# Side-chain changes in a minibinder against a gamma-glutamylcyclotransferase family protein

The target was a gamma-glutamylcyclotransferase family protein from Verrucomicrobiales.

Target sequence: MMSDLLFVYGALRKGASNNWRMEGACCLGSAEVLGILVKIDWYPGLVLKGDTRVKGEVYEVGADLLKKLDKFEGIGSQDEVEAEYHRIRIDVSLREEPTKAWVYEWLKGIEDYEVVHSGDWLSAMESDA

Starting binder sequence: QSEEELRENILEILEELLEAMDDDFKEVKILSITKKKGKYFVLIDNIMPSDTIRFLVILKLRENGRVASYKFFRVRYDEKKGRYVPFDAP

Here is the predicted structure of the unmutated complex.
């Protein structure tokens, strides 16, 4: 069975709070997607409409890890929990080559949130320091 | 709802969530609860025999007290900044 690829752009990135969840998964390298990145709180949201180069990384993930990540993001969890993200497969630029990868896209509106114009969540976190 | 009842409800929610996310059952200790803009910011320790992992949990609760949404962030206290930061932050 082929492993899945996951593009991460926020709390799961190296240097962010939740990268520990990716322990044991192989990082294939830096990647980018086009979209709009917003600051929700301690974490960002990505919508896949727009032209900002959003920075991240691609990991090779097994089925078990992907299930755990879905629960961690509130997808398919208990019946009254509302998912704030959905997981969708898209083209990402990995080492300047298009690659199919999953991403957690923000489902809520973005109008009330600050746009991260750099497309780089880690830089935005450091600026708030 | 009294502060005691709220704390007990939040503890039960966190135990259930952590059990669902992890194969091992852990003890949870609530260090603080702060309400901001309709959400609860809950600082916790997940205590294991060999380690303790500190999380900031952002919870939104429904009127009936059940969880509406949750986010977990592993954190550490940054002595120089005098506040909690993401665990892997420089």
């Amino acid at each position: 069975m082929m492993s899945d690829l996951l593009f991460v752009y926020g709390a799961l990135r190296k240097g962010a709070s939740n990268n520990w969840r990716m322990e044991g998964a192989c990082c294939l390298g830096s990647a980018e997607v086009l979209g709009i990145l917003v600051k929700i709180d301690w974490y960002p949201g990505l919508v896949l409409k727009g032209d900002t180069r959003v920075k991240g990384e691609v990991y090779e993930v097994g089925a078990d890890l992907l299930k755990k990540l879905d629960k961690f993001e509130g997808i398919g969890s208990q019946d009254e929990v509302e998912a704030e993200y959905h997981r969708i497969r898209i083209d990402v630029s990995l080492r300047e080559e298009p690659t199919k990868a999953w991403v957690y896209e923000w489902l809520k509106g973005i109008e009330d949130y600050e746009v991260v114009h750099s497309g780089d969540w880690l830089s935005a976190m450091e600026s708030d320091a | 709802q009294s502060e005691e009842e709220l704390r007990e409800n939040i503890l039960e929610i966190l135990e259930e969530l952590l059990e669902a996310m992890d194969d091992d059952f852990k003890e949870v200790k609530i260090l603080s609860i702060t309400k901001k803009k309709g959400k609860y910011f809950v600082l916790i320790d997940n205590i294991m025999p060999s380690d303790t992992i500190r999380f900031l949990v952002i919870l939104k609760l429904r009127e009936n007290g059940r969880v509406a949404s949750y986010k977990f962030f592993r954190v550490r206290y940054d002595e120089k900044k005098g506040r909690y930061v993401p665990f892997d932050a420089p």

Every structure and binding outcome described here was computed rather than measured.

## 1. Binder positions 41, 68 and 71

The first trial put histidine in place of Phe41, lysine in place of Ala68 and histidine in place of Lys71. The variant was predicted to be a better binder than the starting design, and became the reference for further changes.

His41 hydrogen-bonded to the target's Asp41, where phenylalanine had only packed. On strand 4, Lys68 kept a backbone hydrogen bond with the target's Glu82 and added a salt bridge. His71 stayed against the target's Tyr43, trading Tyr85 packing and a Glu73 salt bridge for a hydrogen bond to Glu84. These polar pairings plausibly suited an acidic surface, though no change was tested alone.

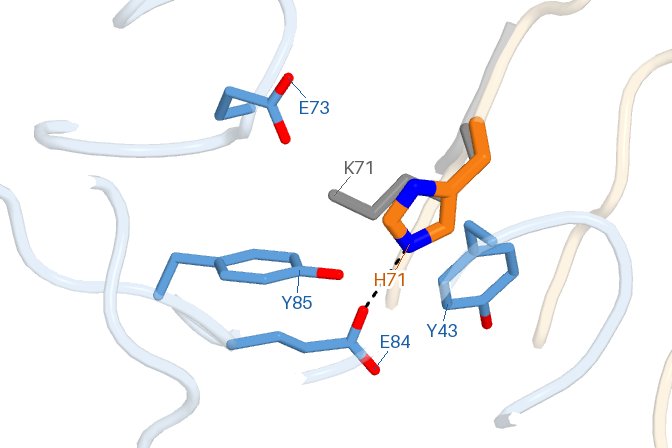
Histidine (new, orange) in place of Lys71 (old, gray), with the target's Tyr43, Glu73, Glu84 and Tyr85 in blue. These views use one predicted model apiece and draw its polar contacts as dashes; the description keeps to bonds found in a majority of the models.

## 2. Binder positions 71 and 74

With phenylalanine in place of His71 and leucine in place of Arg74, the predicted verdict for binding was severe impairment. The reference stayed.

Phe71 lay against the target's Tyr43, Glu73 and Tyr85, but its nonpolar ring could not hydrogen-bond to Glu84. Leu74 still met the target's Trp20, while the backbone hydrogen bond to Asn18 disappeared. Hydrophobic packing apparently did not compensate for strand 4's lost polar contacts.

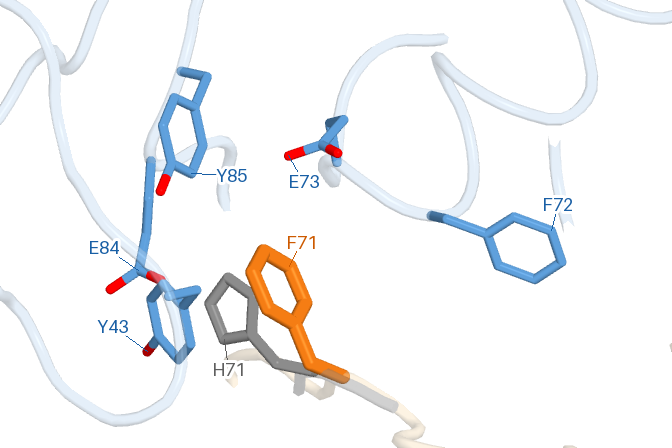
Phenylalanine in place of His71, with the target's Tyr43, Glu73, Glu84 and Tyr85.

## 3. Binder positions 55, 71 and 83

This trial combined glutamate in place of Phe55, lysine in place of His71 and glutamate in place of Arg83. Of the two designs, the better predicted binder was by far the reference, which was kept.

Phe55 had rested on the target's Trp20, His71 on its Tyr43 and Arg83 on its Ala129. The variant could not be placed reliably, so its contacts offered no explanation.

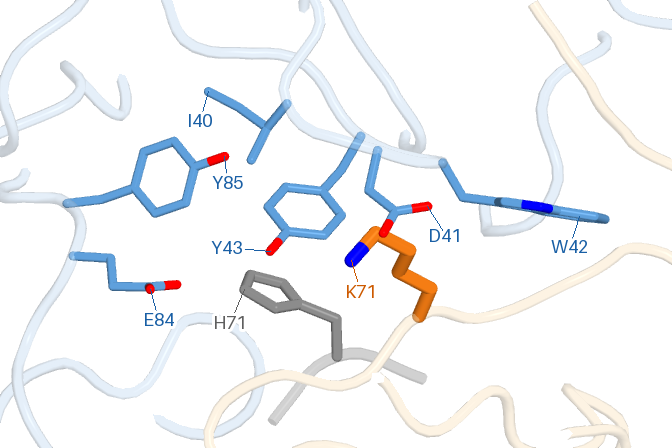
Lysine in place of His71, overlaid on the reference pose, with the target's Trp42, Tyr43 and Glu84.

## 4. Binder positions 71 and 86

The binder bearing aspartate in place of His71 and glutamate in place of Pro86 was predicted to engage the target far less tightly than the reference, and was dropped.

No dependable pose emerged. Aspartate may have repelled the target's Glu84, histidine's former partner. On strand 5, glutamate brought a charge to where proline had fitted against the target's Ser17, Trp42 and Met125, a largely nonpolar patch.

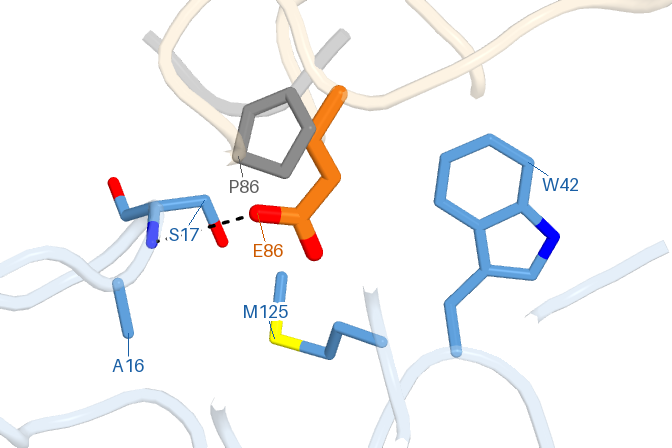
Glutamate in place of Pro86, with the target's Ser17, Trp42 and Met125.

## 5. Binder positions 62 and 70

With histidine in place of Arg62 and serine in place of Tyr70, predicted binding was impaired, and the reference stood.

Arg62 had reached from a loop to hydrogen-bond with the backbone of the target's Glu80; the shorter histidine held no lasting contact. Tyr70 had bonded to the backbone of the target's Lys71 and leaned on its Val81, whereas serine only grazed its Phe72. Lost reach at either position could explain the result.

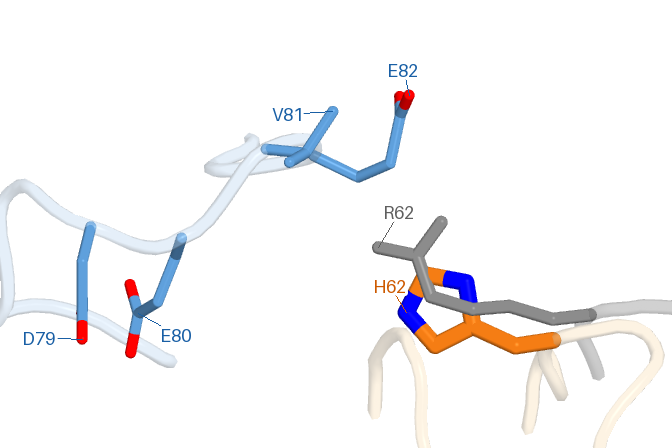
Histidine in place of Arg62, with the target's Asp79, Glu80, Val81 and Glu82.

## 6. Binder positions 51 and 90

Given arginine in place of Asp51 and arginine in place of Pro90, the binder plausibly bound better, according to the prediction. It became the reference.

Neither original residue had held a steady contact. Arg51 merely brushed the target's Trp20, and Arg90 found no consistent partner. Elsewhere, the binder's Asp23 gained a salt bridge to the target's Arg21, and its His71 a hydrogen bond to the target's Tyr43. Extra positive charge may have suited the acidic target, but direct contacts did not explain the gain.

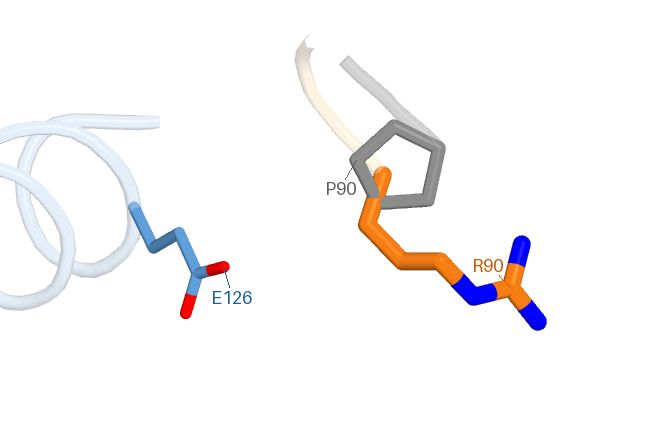
Arginine in place of Pro90, with the target's Glu126.

## 7. Binder positions 71, 73 and 83

Next came isoleucine in place of His71, aspartate in place of Phe73 and methionine in place of Arg83. The variant was a far worse predicted binder than the reference and was set aside.

Ile71 touched the target's Tyr43 but lacked histidine's hydrogen bonds. Phe73 had nestled among the target's Ala11, Ser17, Trp42 and Tyr43; aspartate offered only a hydrogen bond to Ser17. Met83 lost hold of the target's Ala129. Swapping a ring for a charge beside aromatic residues was probably costly, although its share was not isolated.

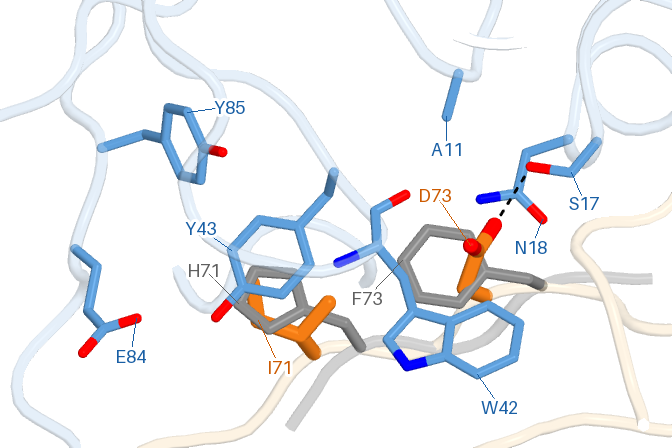
Aspartate in place of Phe73 and isoleucine in place of His71, with the target's Ser17, Trp42, Tyr43 and Glu84.

## 8. Binder positions 71 and 74

With lysine in place of His71 and glutamine in place of Arg74, the computed verdict was a large loss of binding. Neither change was kept.

Lysine regained the salt bridge with the target's Glu73 but gave up the hydrogen bonds to its Tyr43 and Glu84. Gln74 preserved arginine's contacts with the target's Asn18 and Trp20. The cost may have come from losing histidine's bonds, or arginine's positive charge beside an aromatic ring.

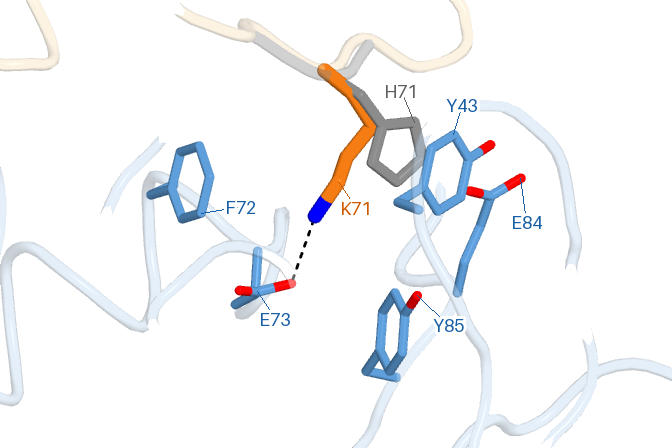
Lysine in place of His71, with the target's Tyr43, Glu73 and Glu84.

## 9. Binder position 55

Between the reference and a variant with glutamate in place of Phe55, the better predicted binder was the variant, which became the reference.

Phenylalanine, on strand 3, had packed against the target's Trp20, while glutamate had no regular partner. Elsewhere, the binder's Glu16 gained a hydrogen bond to the target's Gln78, and the backbone of its Arg74 switched from the target's Asn18 to Ser17. The local contacts did not explain the improvement. It suggested, however, that trial 3 had suffered from the accompanying changes.

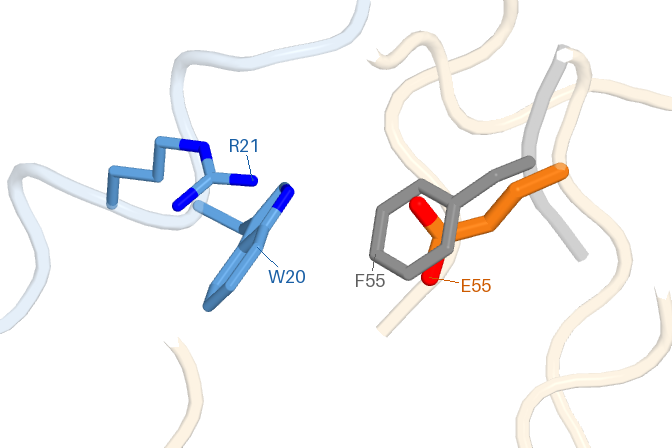
Glutamate in place of Phe55, with the target's Trp20 and Arg21.

## 10. Binder positions 17, 84 and 86

The binder carrying glutamine in place of Leu17, methionine in place of Tyr84 and lysine in place of Pro86 was expected to engage the target far less tightly. The reference remained.

Leu17, on helix 1, had made no persistent target contact, and Tyr84 had only skimmed the target's Trp42. Pro86 had sat against the target's Trp42 and Met125, so a charge there was again a suspect, but the variant's pose was too uncertain to tell.

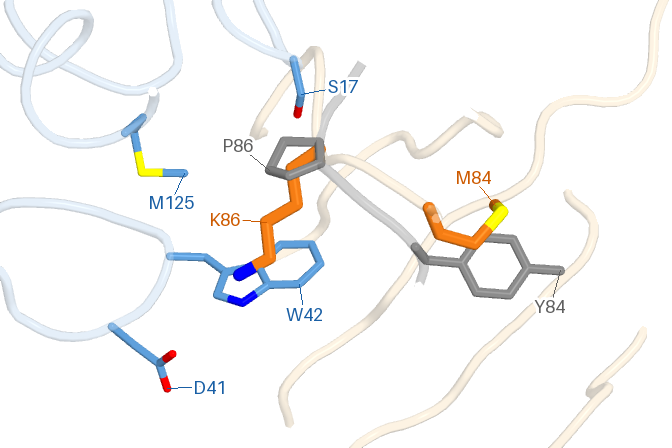
Lysine in place of Pro86 and methionine in place of Tyr84, overlaid on the reference pose, with the target's Trp42 and Met125.

## 11. Binder position 41

With phenylalanine in place of His41, predicted binding was roughly preserved, and the reference kept histidine.

By now this strand 2 histidine lay only lightly against the target's Asp41, and phenylalanine made no stable contact. Other contacts came and went. The position seemed to matter little in this background, hinting that trial 1 owed more to its other changes.

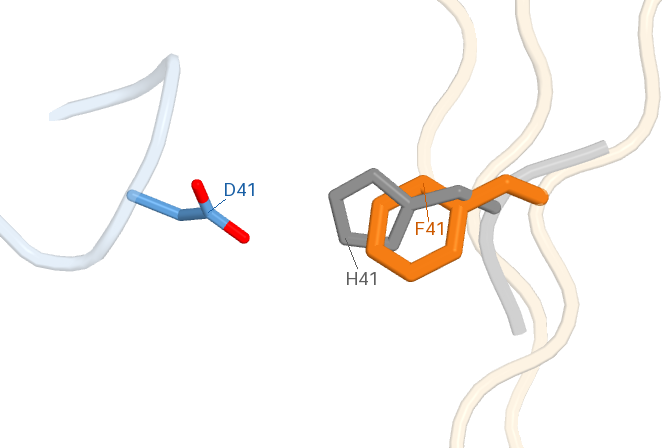
Phenylalanine in place of His41, with the target's Asp41.

## 12. Binder positions 87 and 89

Given leucine in place of Phe87 and glutamine in place of Ala89, the modelled binder plausibly bound worse than the reference, and was not retained.

Both original loop residues had been marginal to the interface. Leu87 remained so, while the longer Gln89 reached the target's Gly15 and Asn19. However, the binder's Arg74 and Asp88 both lost contacts with the target's Ser17, so the new packing may have displaced more useful interactions.

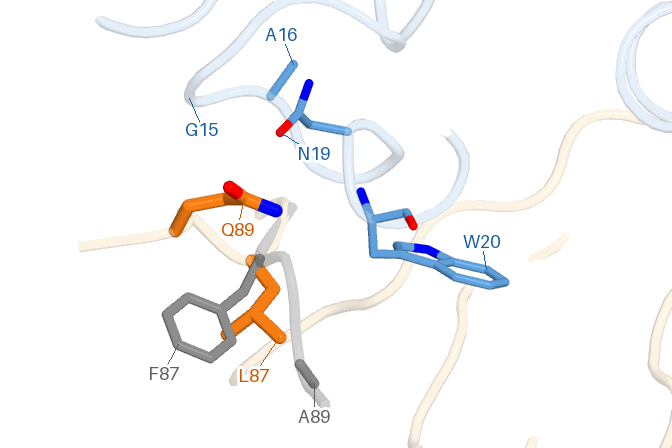
Glutamine in place of Ala89 and leucine in place of Phe87, with the reference overlaid on the new pose beside the target's Gly15, Ala16, Asn19 and Trp20.

## 13. Binder position 56

The variant with phenylalanine in place of Leu56 was predicted to be about as good a binder as the reference, which stayed.

Both side chains packed from strand 3 onto the target's Trp42. The binder's Ile58 lost its contact with that ring, while its Met48 gained one with the target's Trp20. Either hydrophobic residue apparently sufficed, with no clear benefit from extra bulk.

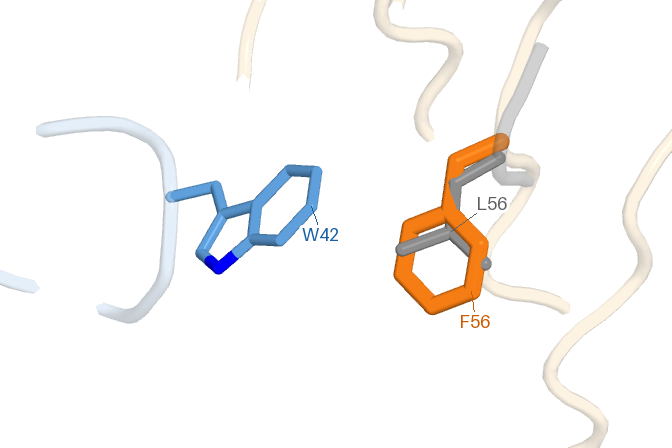
Phenylalanine in place of Leu56, with the target's Trp42.

## 14. Binder positions 71, 73 and 74

This trial introduced phenylalanine in place of His71, leucine in place of Phe73 and histidine in place of Arg74. The predicted verdict was much weaker binding, leaving the reference unchanged.

The original residues had hydrogen-bonded to the target's Ser17, Tyr43 and Glu84 and covered its Trp20 and Trp42. Altering so much of strand 4 probably disrupted that fit, but without a trustworthy pose the cause remained open.

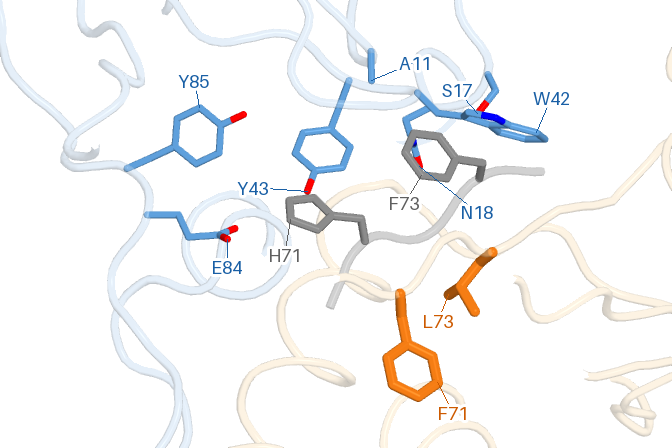
Leucine in place of Phe73 and phenylalanine in place of His71, overlaid on the reference pose, with the target's Trp42, Tyr43 and Glu84.

## 15. Binder positions 17, 20 and 70

The variant had aspartate in place of Leu17, tyrosine in place of Ala20 and threonine in place of Tyr70. Of the two, the reference was the better predicted binder by a wide margin, and was retained.

On helix 1, Asp17 formed a salt bridge with the target's Lys71, and Tyr20 packed against it. Yet Thr70 scarcely reached the target's Phe72, whereas tyrosine had spanned its Phe72, Gly74 and Val81 and hydrogen-bonded to its Ser77 and the Lys71 backbone. The binder's Lys68 also lost its backbone pairing with the target's Glu82. The helix gains seemingly could not offset the strand losses.

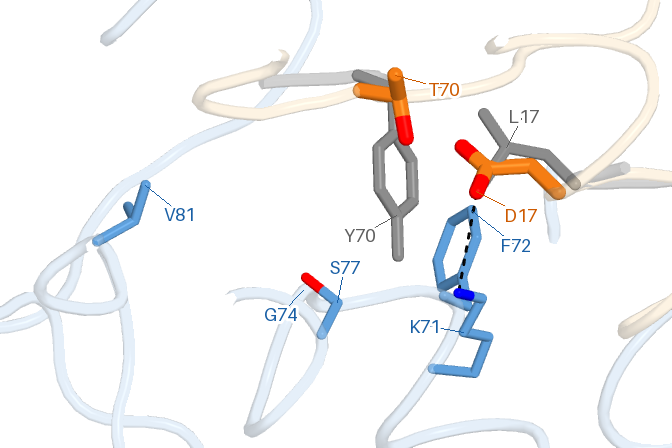
Threonine in place of Tyr70 and aspartate in place of Leu17, with the target's Lys71, Phe72, Ser77 and Val81.

## 16. Binder positions 70 and 83

The binder bearing arginine in place of Tyr70 and isoleucine in place of Arg83 was computed to hold the target far less tightly than the reference, and was discarded.

Its placement was unresolved. Since Arg83 had only brushed the target's Asp128 and Ala129, losing tyrosine was the likelier cause: arginine has length but lacks a rigid aromatic ring.

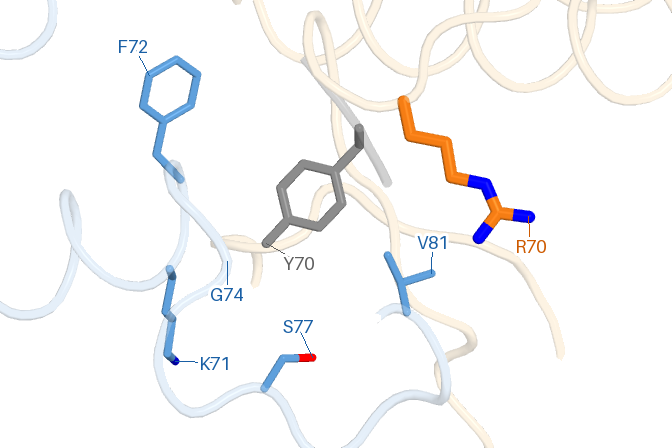
Arginine in place of Tyr70, with the target's Phe72, Gly74, Ser77 and Val81.

## 17. Binder position 88

With leucine in place of Asp88, predicted binding was greatly impaired, and the reference stood.

This loop aspartate had lain against the target's Ser17 and Asn19 and hydrogen-bonded to the backbone of its Trp20. Leucine's side chain cannot make that bond, a plausible reason for the loss, although the variant yielded no reliable complex to inspect.

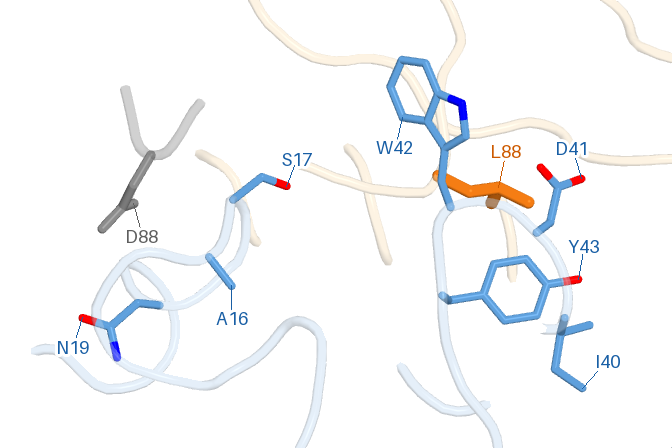
Leucine in place of Asp88, overlaid on the reference pose, with the target's Ala16, Ser17 and Asn19.

## What the predictions favored

The best design was the reference from trial 9, predicted to bind far better than the start. It carried His41, Arg51, Glu55, Lys68, His71 and Arg90. In its confidently modelled complex, Arg90 did find partners: the target's Asn19, Trp20 and Glu23.

Final binder sequence: QSEEELRENILEILEELLEAMDDDFKEVKILSITKKKGKYHVLIDNIMPSRTIRELVILKLRENGRVKSYHFFRVRYDEKKGRYVPFDAR

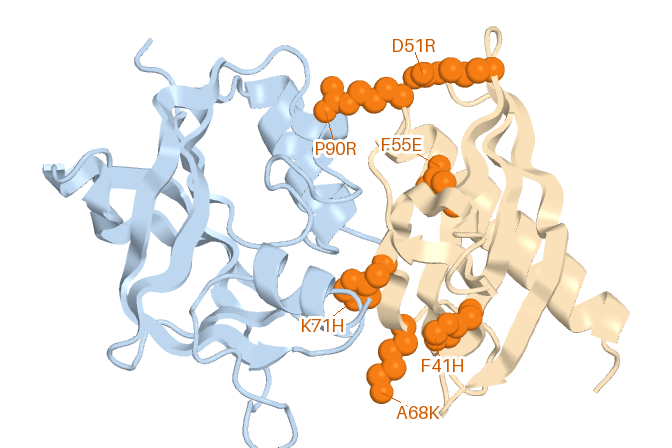
The final complex, with the target pale blue, the binder pale orange and side chains that differ from the start as orange spheres.

The predictions favored an interface built on the binder's strand 4. They preferred tyrosine at 70 for both packing and hydrogen bonding, histidine at 71 to bond with the target's Tyr43 and Glu84, phenylalanine at 73 against its Trp42 and Tyr43, and arginine at 74 on its Trp20. The binder's basic Arg62, Arg66 and Lys68 complemented the target's Glu80 and Glu82, while its Pro86 supplied nonpolar packing and its Asp88 a hydrogen-bond acceptor. Position 56 accepted leucine or phenylalanine, position 41 accepted histidine or phenylalanine, and position 55 did better with glutamate than phenylalanine.

The predictions disfavored replacing the binder's Tyr70, His71, Phe73 or Arg74, placing a charge at 86, or putting leucine at 88. Only the last of these was tested alone; the others were inferred from combined changes.